Interviewer: The target is a MarR family transcriptional regulator from Ellagibacter: MEQSIEELKQRLFEATRRVRKSRSHRPLPEGITPAEGFVLMSISQLMSDGKRVRSGDIAKRGHNTPSATSQALRSLEEKGFITRHRDEGDSRGVTVRLTELGWKYEQMNRRMHDRRLEDLLEFLGADDAREFARIAERLSDFESTHPWSAYVEGPCELKGDSTRKEPSQEAFAGSSSGEGGERCE

The starting minibinder is: MSKKIEKLIRLMSRAFSAAAKFVKAVEDGDDEEIDKASSRLMKAYQDFVDFMEEVEEDFEDDEDDEEESFVLDLGYFFQRIFSPIIMTLLHRRR

Predicted starting complex, target first:
């Protein structure tokens, strides 16, 4: 490496600043909120598994509260993206399905993301795209071996235990929310 | 400010790790792990998106708040570069 670490840091900061000036977000069609978009994706995935989809399954897949999920489902039904059905033979079964409009939205959303990824890789060119993939793999390895706890300067150990079990892979969804705020700030 | 930077980095790294685990599950052909990894990736990315919206809503035109600007700079960089990758992975699981 011929450049100093400080020069590399400045180059990275400059690159991130340049991206912020572009505030382009893909507008969601039909006024779909991001939360509603995630719910639609969850329904699509569950239906593709051949499963009967209930609101509890959707909430579980997205790790959302039942209340937030119900609110999004009501909004999506009003907008024509889903239907909800109560099964008369099942005392508590409410089945959720995508409408034709909901399915078209998910297919269009899938194509949009695929096209944007393809355009990014084509813009970079094959050599740079391969390097980007290789670097991404190395960054995942770095994250696995360099936990944030190793970098926290612990002179403020107010609660007494900062060595929570963090290397567990099963803790990925549970341990890393950032709400463990009982430790020194 | 330090708390927002820490949270941003944790959310980005969770999304990145979840994506790597999802790719591994697909390569292994383990349908049950694919479902679990897909759900975890979706949650990790949704948490990141929610945090960015929160920061954007709380962002005020305070003069010389470089740390809050840094959170937005880095978060947007990650979102613009990795959102197509993550969303493509989630849609492609089939």
């Amino acid at each position: 490496m011929e450049q100093s670490i400080e020069e590399l840091k400045q180059r990275l900061f400059e690159a991130t600043r340049r991206v912020r000036k572009s505030r382009s977000h893909r507008p969601l069609p039909e006024g779909i909120t991001p939360a509603e978009g995630f719910v639609l994706m969850s329904i699509s995935q569950l239906m593709s598994d051949g499963k009967r989809v209930r609101s509890g399954d959707i909430a579980k897949r997205g790790h959302n509260t039942p209340s937030a999920t119900s609110q999004a489902l009501r909004s999506l039904e009003e907008k024509g993206f889903i239907t909800r059905h109560r099964d008369e033979g099942d005392s508590r079964g409410v089945t959720v399905r995508l409408t034709e409009l909901g399915w078209k939205y998910e297919q269009m959303n899938r194509r949009m993301h695929d096209r944007r990824l393809e355009d990014l890789l084509e813009f970079l060119g094959a050599d740079d795209a391969r390097e980007f993939a290789r670097i991404a793999e190395r960054l995942s390895d770095f994250e696995s071996t360099h936990p944030w706890s190793a970098y926290v300067e612990g002179p403020c150990e107010l609660k007494g235990d900062s060595t929570r079990k963090e290397p567990s892979q099963e803790a990925f969804a549970g341990s890393s929310s950032g709400e463990g705020g009982e430790r020194c700030e | 400010m330090s708390k927002k930077i820490e949270k941003l980095i944790r959310l980005m790294s969770r999304a990145f790790s979840a994506a790597a685990k999802f790719v591994k599950a697909v390569e292994d052909g383990d349908d049950e792990e694919i479902d679990k990894a897909s759900s975890r990736l979706m949650k990790a990315y949704q948490d990141f998106v929610d945090f960015m919206e929160e920061v954007e809503e709380d962002f005020e035109d305070d003069e010389d708040d470089e740390e809050e600007s840094f959170v937005l700079d880095l978060g947007y960089f990650f979102q613009r570069i990795f959102s197509p990758i993550i969303m493509t992975l989630l849609h492609r699981r089939r």

Designer: All structures and outcomes here come from comparing computed models, not from measurement.

Interviewer: Would a binder with S39T, R40K and F82L be preferred over the starting design?

Designer: No, the start is predicted to bind better and remains the reference. T39 rests against target R61 but loses serine's hydrogen bond to its backbone, and L82 gives up phenylalanine's contact with target F132. Position 40 makes no steady contact either way. Either loss could matter.

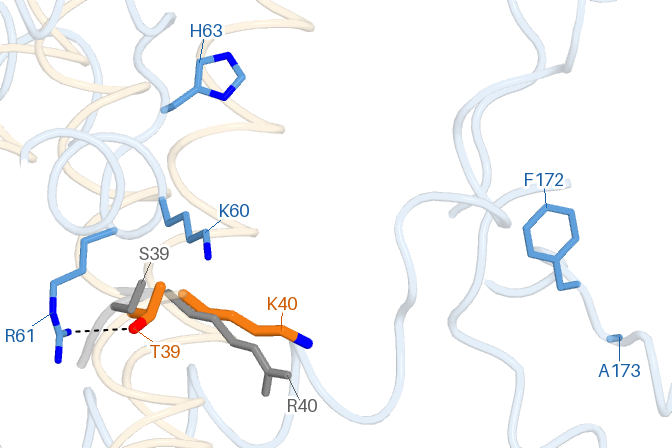
S39T and R40K near target K60, R61 and H63, with old side chains gray, new ones orange and target residues blue. Here and below, any dashes link polar atoms that lie close in one sampled model; a bond that most other predictions lack is treated as absent in the text.

Interviewer: Is the E53L, D73E, F82E version a better binder?

Designer: No, it is predicted to be far poorer, with no reliable placement on the target. The original residues touch target P34, R20 and F132, respectively. A charge beside the greasy F132 may be costly, but that mutation isn't isolated.

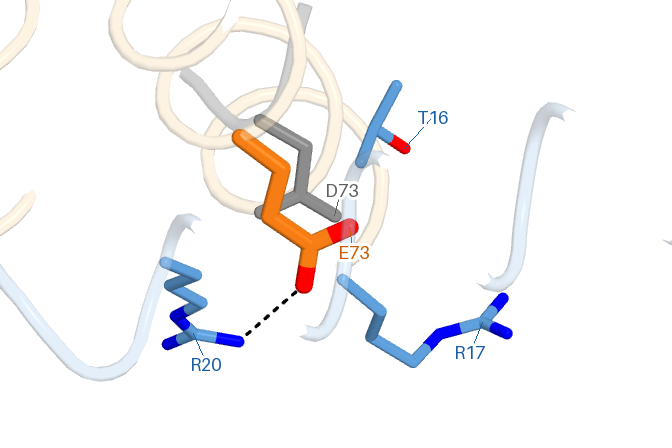
D73E with target T16, R17 and R20.

Interviewer: Say we engineer in M42F, D50F and H91R. Gain, loss or no real change?

Designer: A predicted gain, making this the reference. F42 keeps methionine's contact with target M41 and adds F38, R61 and G62. D50 had no steady partner, whereas F50 lies against target P34, A35 and F38. R91 forms a salt bridge with target E106, which histidine lacked. Both nonpolar burial and charge pairing plausibly help.

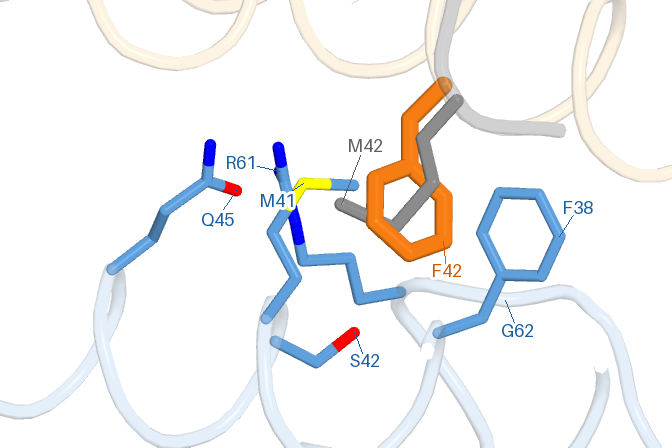
M42F among target F38, M41, S42, R61 and G62.

Interviewer: Would S13T, S38A and E53L be preferred?

Designer: No, the models favor the reference. T13 only grazes target E143, where serine made a hydrogen bond, and A38 loses a faint contact with target R61. L53 still touches target P34, but binder F50 no longer does. The missing hydrogen bond is one possible cause.

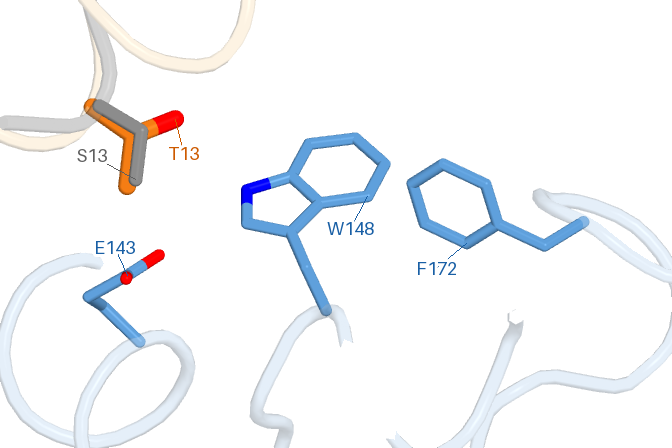
S13T beside target E143 and W148.

Interviewer: Do V49F, E53I and I85Y make a better binder?

Designer: No, a much poorer one in prediction, without a dependable bound arrangement. V49 sits against target F38, E53 against P34, and I85 against L117 and F132. The new rings may be too bulky for those spaces.

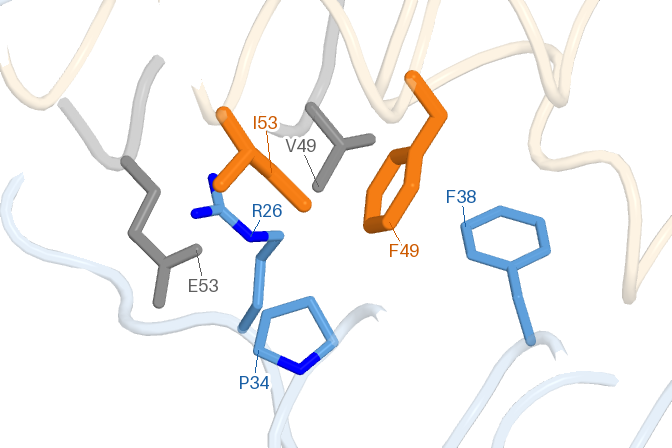
V49F and E53I near target P34 and F38.

Interviewer: Gain or loss with I9V, K36R and S39T?

Designer: No real change is predicted, so the reference stays. V9 preserves the contact with target W148, and position 36 remains unengaged. T39 hydrogen-bonds to target R61, which serine only brushed, without evident benefit.

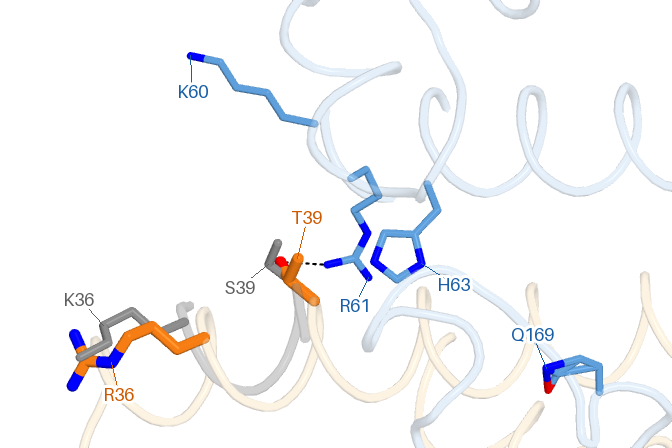
S39T and K36R near target K60, R61 and H63.

Interviewer: Would Q46G, D47Q and R94H be preferred?

Designer: Yes, this design is predicted to bind better and becomes the reference. G46 surrenders glutamine's hydrogen bonds to target G62 and N64. However, the previously idle positions engage: Q47 hydrogen-bonds to the target's H63 backbone, and H94 meets target Q45. Binder F50 also shifts toward target V39. Glycine may let the helix settle closer.

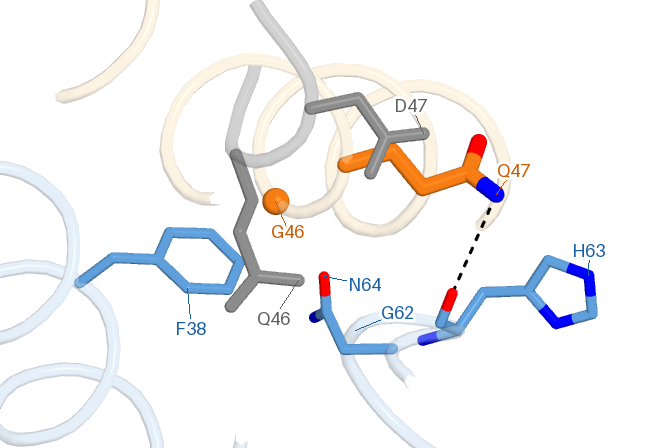
Q46G and D47Q beside target F38, G62, H63 and N64.

Interviewer: Is the V49L, S69E, D73N version better?

Designer: No, it is modelled as on par, and we keep the reference. L49 covers target P34, A35 and F38 as valine does, and position 69 still skims target R20. N73 replaces the salt bridge to R20 with a hydrogen bond, suggesting that charge is dispensable.

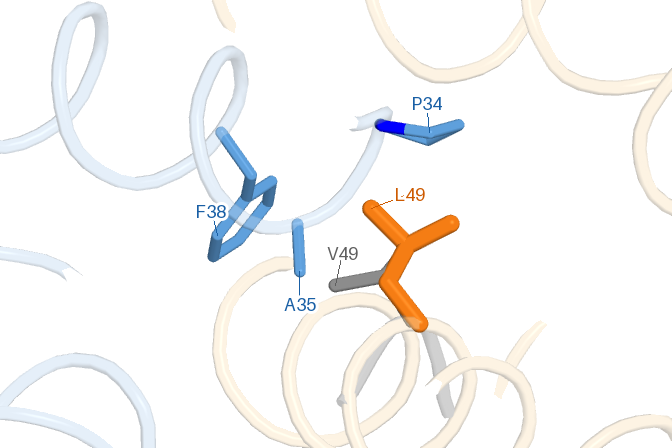
V49L against target P34, A35 and F38.

Interviewer: Say we introduce R40E, S69E and L72F. What happens?

Designer: Predicted binding hardly moves, so none is kept. Positions 40 and 72 stay clear of the target. E69 gains a salt bridge to target R20, but water may compete with such a pair, leaving little benefit.

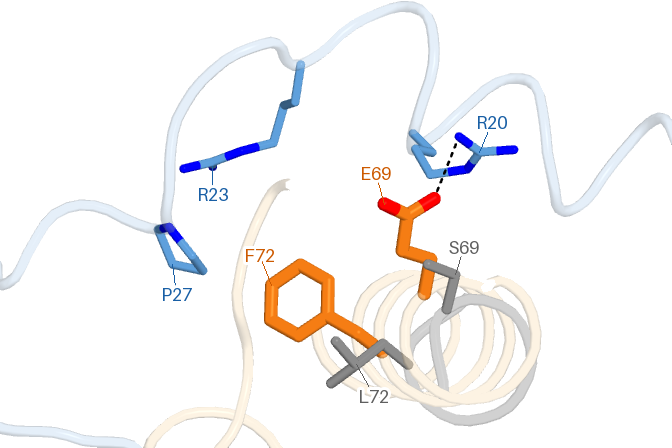
S69E and L72F near target R20 and R23.

Interviewer: Would F42M, F50M and Q79L be preferred?

Designer: No, the reference is expected to bind better. M42 loses target S42 and G62, while M50 loses target V39, A68 and A72. Position 79 touches target P34 either way. Flexible methionines seem to fill these spaces less well than broad rings.

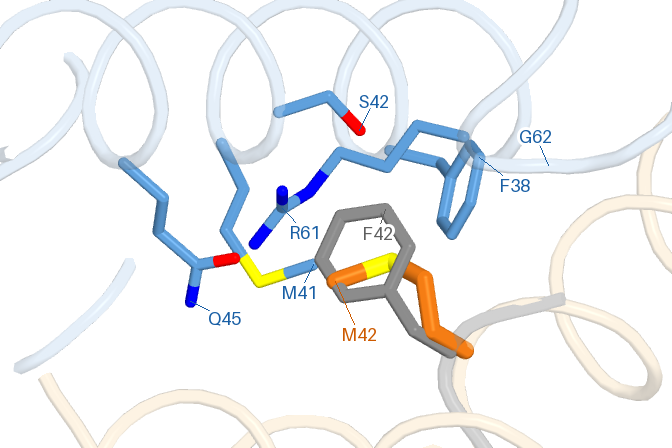
F42M among target F38, M41, S42, R61 and G62.

Interviewer: Do Y45L, D73N and R80D make a better binder?

Designer: Yes, by prediction, and this becomes the reference. L45 keeps the contact with target F38, and N73 trades its salt bridge with target R20 for a hydrogen bond. R80 hydrogen-bonded to target S22 and the R23 backbone, whereas D80 forms a salt bridge with R23. An acid plausibly suits this arginine-rich stretch, though the credit is shared. Binder K43, G46 and Q47 also gain backbone hydrogen bonds to target R61, N64 and G62.

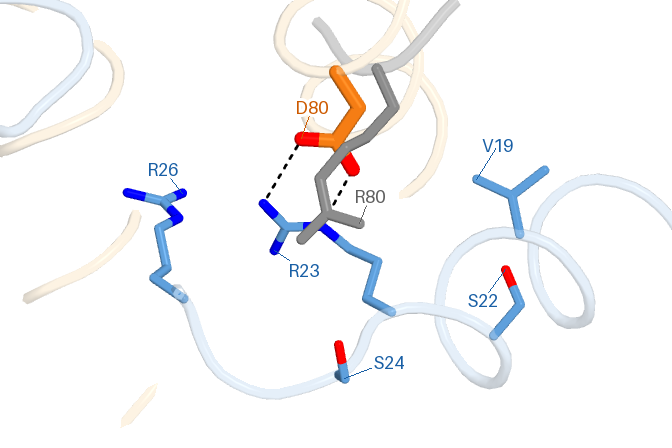
R80D beside target V19, S22, R23 and R26.

Interviewer: Gain or loss from I9L, R40E and T88V?

Designer: A large predicted loss. L9 still touches target W148, E40 touches nothing steadily, and V88 presses on target L117, which threonine only grazed. Binder G46 and E53 lose hydrogen bonds to target N64 and T33, but the local contacts don't explain so large a drop.

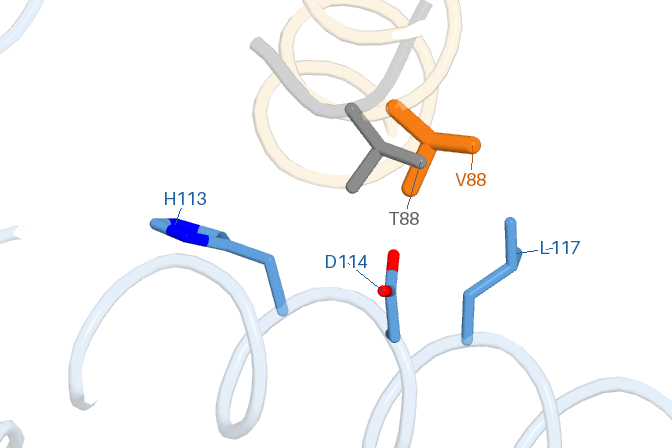
T88V near target H113, D114 and L117.

Interviewer: Would A20L, V49L and Q79F be preferred?

Designer: No, the reference is strongly favored, and the models cannot place this design with confidence. V49L was tolerated earlier, so I suspect crowding where A20 approaches target S140 or Q79 meets target P34.

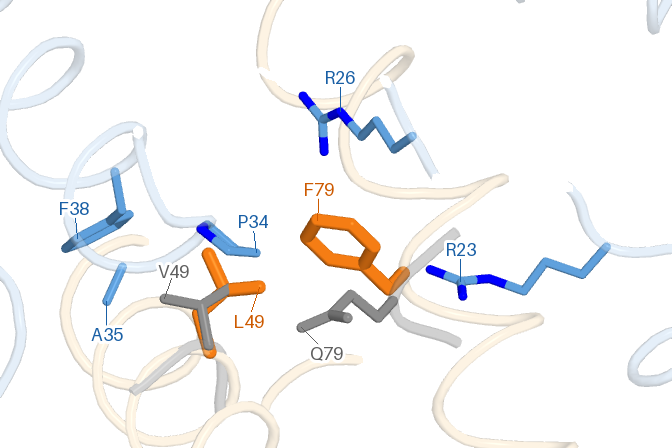
V49L and Q79F near target R23, P34, A35 and F38.

Interviewer: Is the E53T, L74K, F82W version better?

Designer: No, predicted binding is far poorer, again with no trustworthy complex. E53 hydrogen-bonds to target T33, L74 lies near T16, and F82 contacts F132. A shortened reach, a buried charge or an oversized ring could each be responsible.

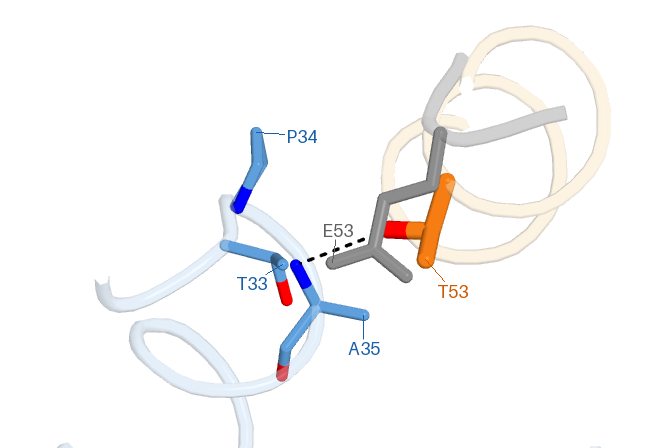
E53T beside target T33, P34 and A35.

Interviewer: Say we put in F42Q, F82M and I85W. Gain or loss?

Designer: A computed loss. Q42 hydrogen-bonds to target R61 but abandons F38, M41 and Q45. M82 scarcely reaches target F132, while W85 retains the contact with target L117. A new hydrogen bond apparently cannot replace the lost aromatic packing.

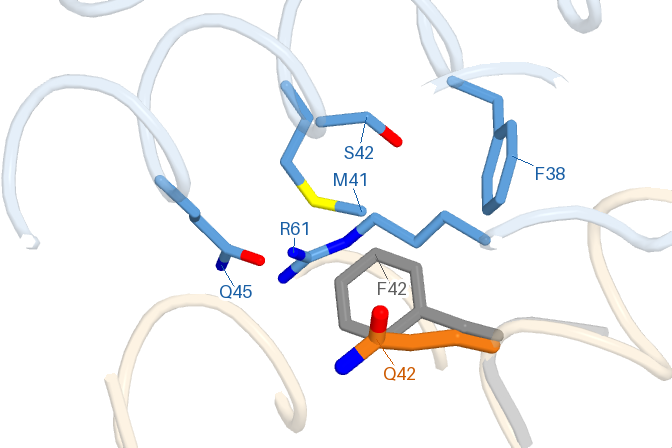
F42Q among target F38, M41, Q45 and R61.

Interviewer: Would G46S, F50I and R91Y be preferred?

Designer: No, the reference is predicted to bind much better. S46 hydrogen-bonds to target G62 but loses glycine's backbone bond to N64. I50 retains only target A35 from the ring's broad patch. Y91 hydrogen-bonds to target E106 but cannot form arginine's salt bridge. All three may contribute.

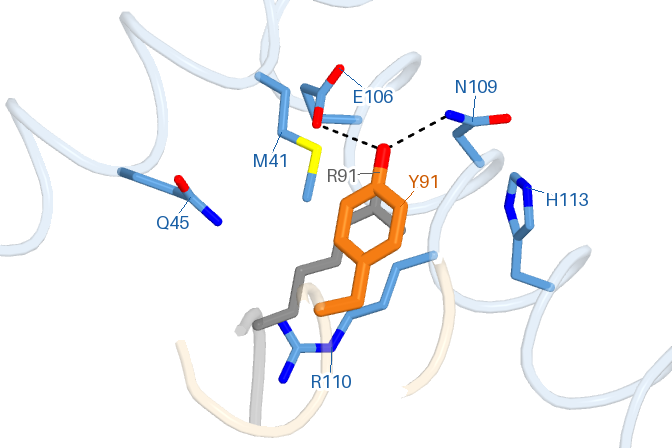
R91Y near target M41, E106, N109, R110 and H113.

Interviewer: Do Q47R, Q79E and L90F make a better binder?

Designer: No, a far poorer one in the models. R47 hydrogen-bonds to target H63, E79 leaves target P34 to pair with R23, and F90 leans more firmly on target Q45. Yet binder positions 43, 46 and 47 lose their backbone bonds to target R61, N64 and G62, and binder R91 loses target E106. The new contacts may come at the cost of the overall fit.

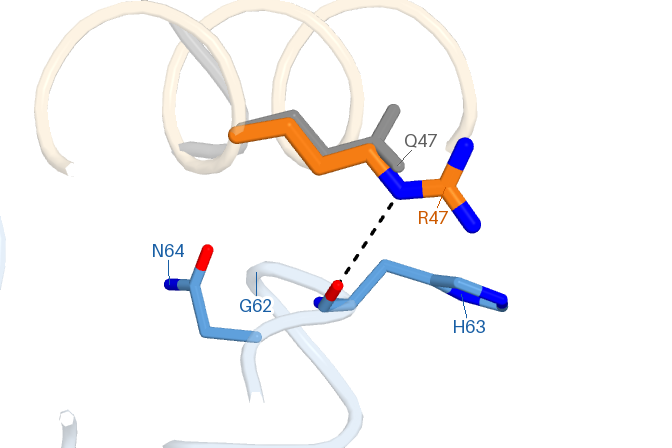
Q47R beside target G62, H63 and N64.

Interviewer: Which design is best overall, and what does this target want?

Designer: The best carries M42F, Y45L, Q46G, D47Q, D50F, D73N, R80D, H91R and R94H, and is predicted to bind far better than the start: MSKKIEKLIRLMSRAFSAAAKFVKAVEDGDDEEIDKASSRLFKALGQFVFFMEEVEEDFEDDEDDEEESFVLNLGYFFQDIFSPIIMTLLRRRH

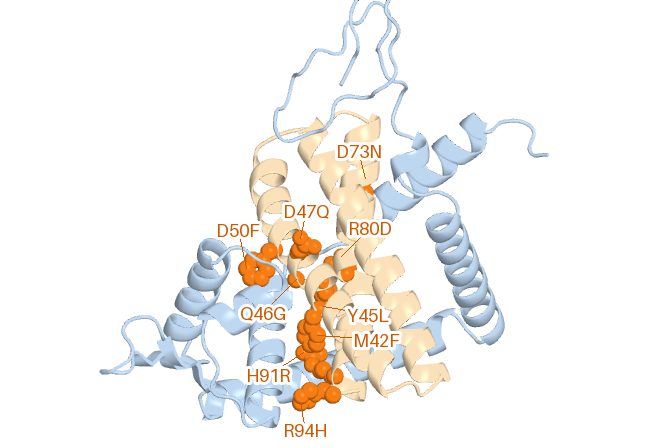
The final complex, with the target pale blue, the binder pale orange and side chains that differ from the start as orange spheres.

Designer: The predictions favor phenylalanines at binder positions 42 and 50, the first against target F38 and M41, the second against A35, V39, A68 and A72. Between them, they favor G46 and Q47, whose backbones bond to the target's 62–64 stretch, and a moderate aliphatic residue at 49.

On the binder's third helix, they favor D80 facing target R23, R91 facing E106, and F82 against F132, while position 73 accepts a neutral hydrogen-bonding partner for target R20. On the first helix, they support keeping S13 for target E143 and isoleucine or valine at 9 for W148.

Because the mutations came in groups, these preferences are inferences. The models argue against replacing the phenylalanines at 42, 50 and 82, adding bulk where the fit may already be close, and seeking extra polar contacts at the expense of packing or backbone hydrogen bonds.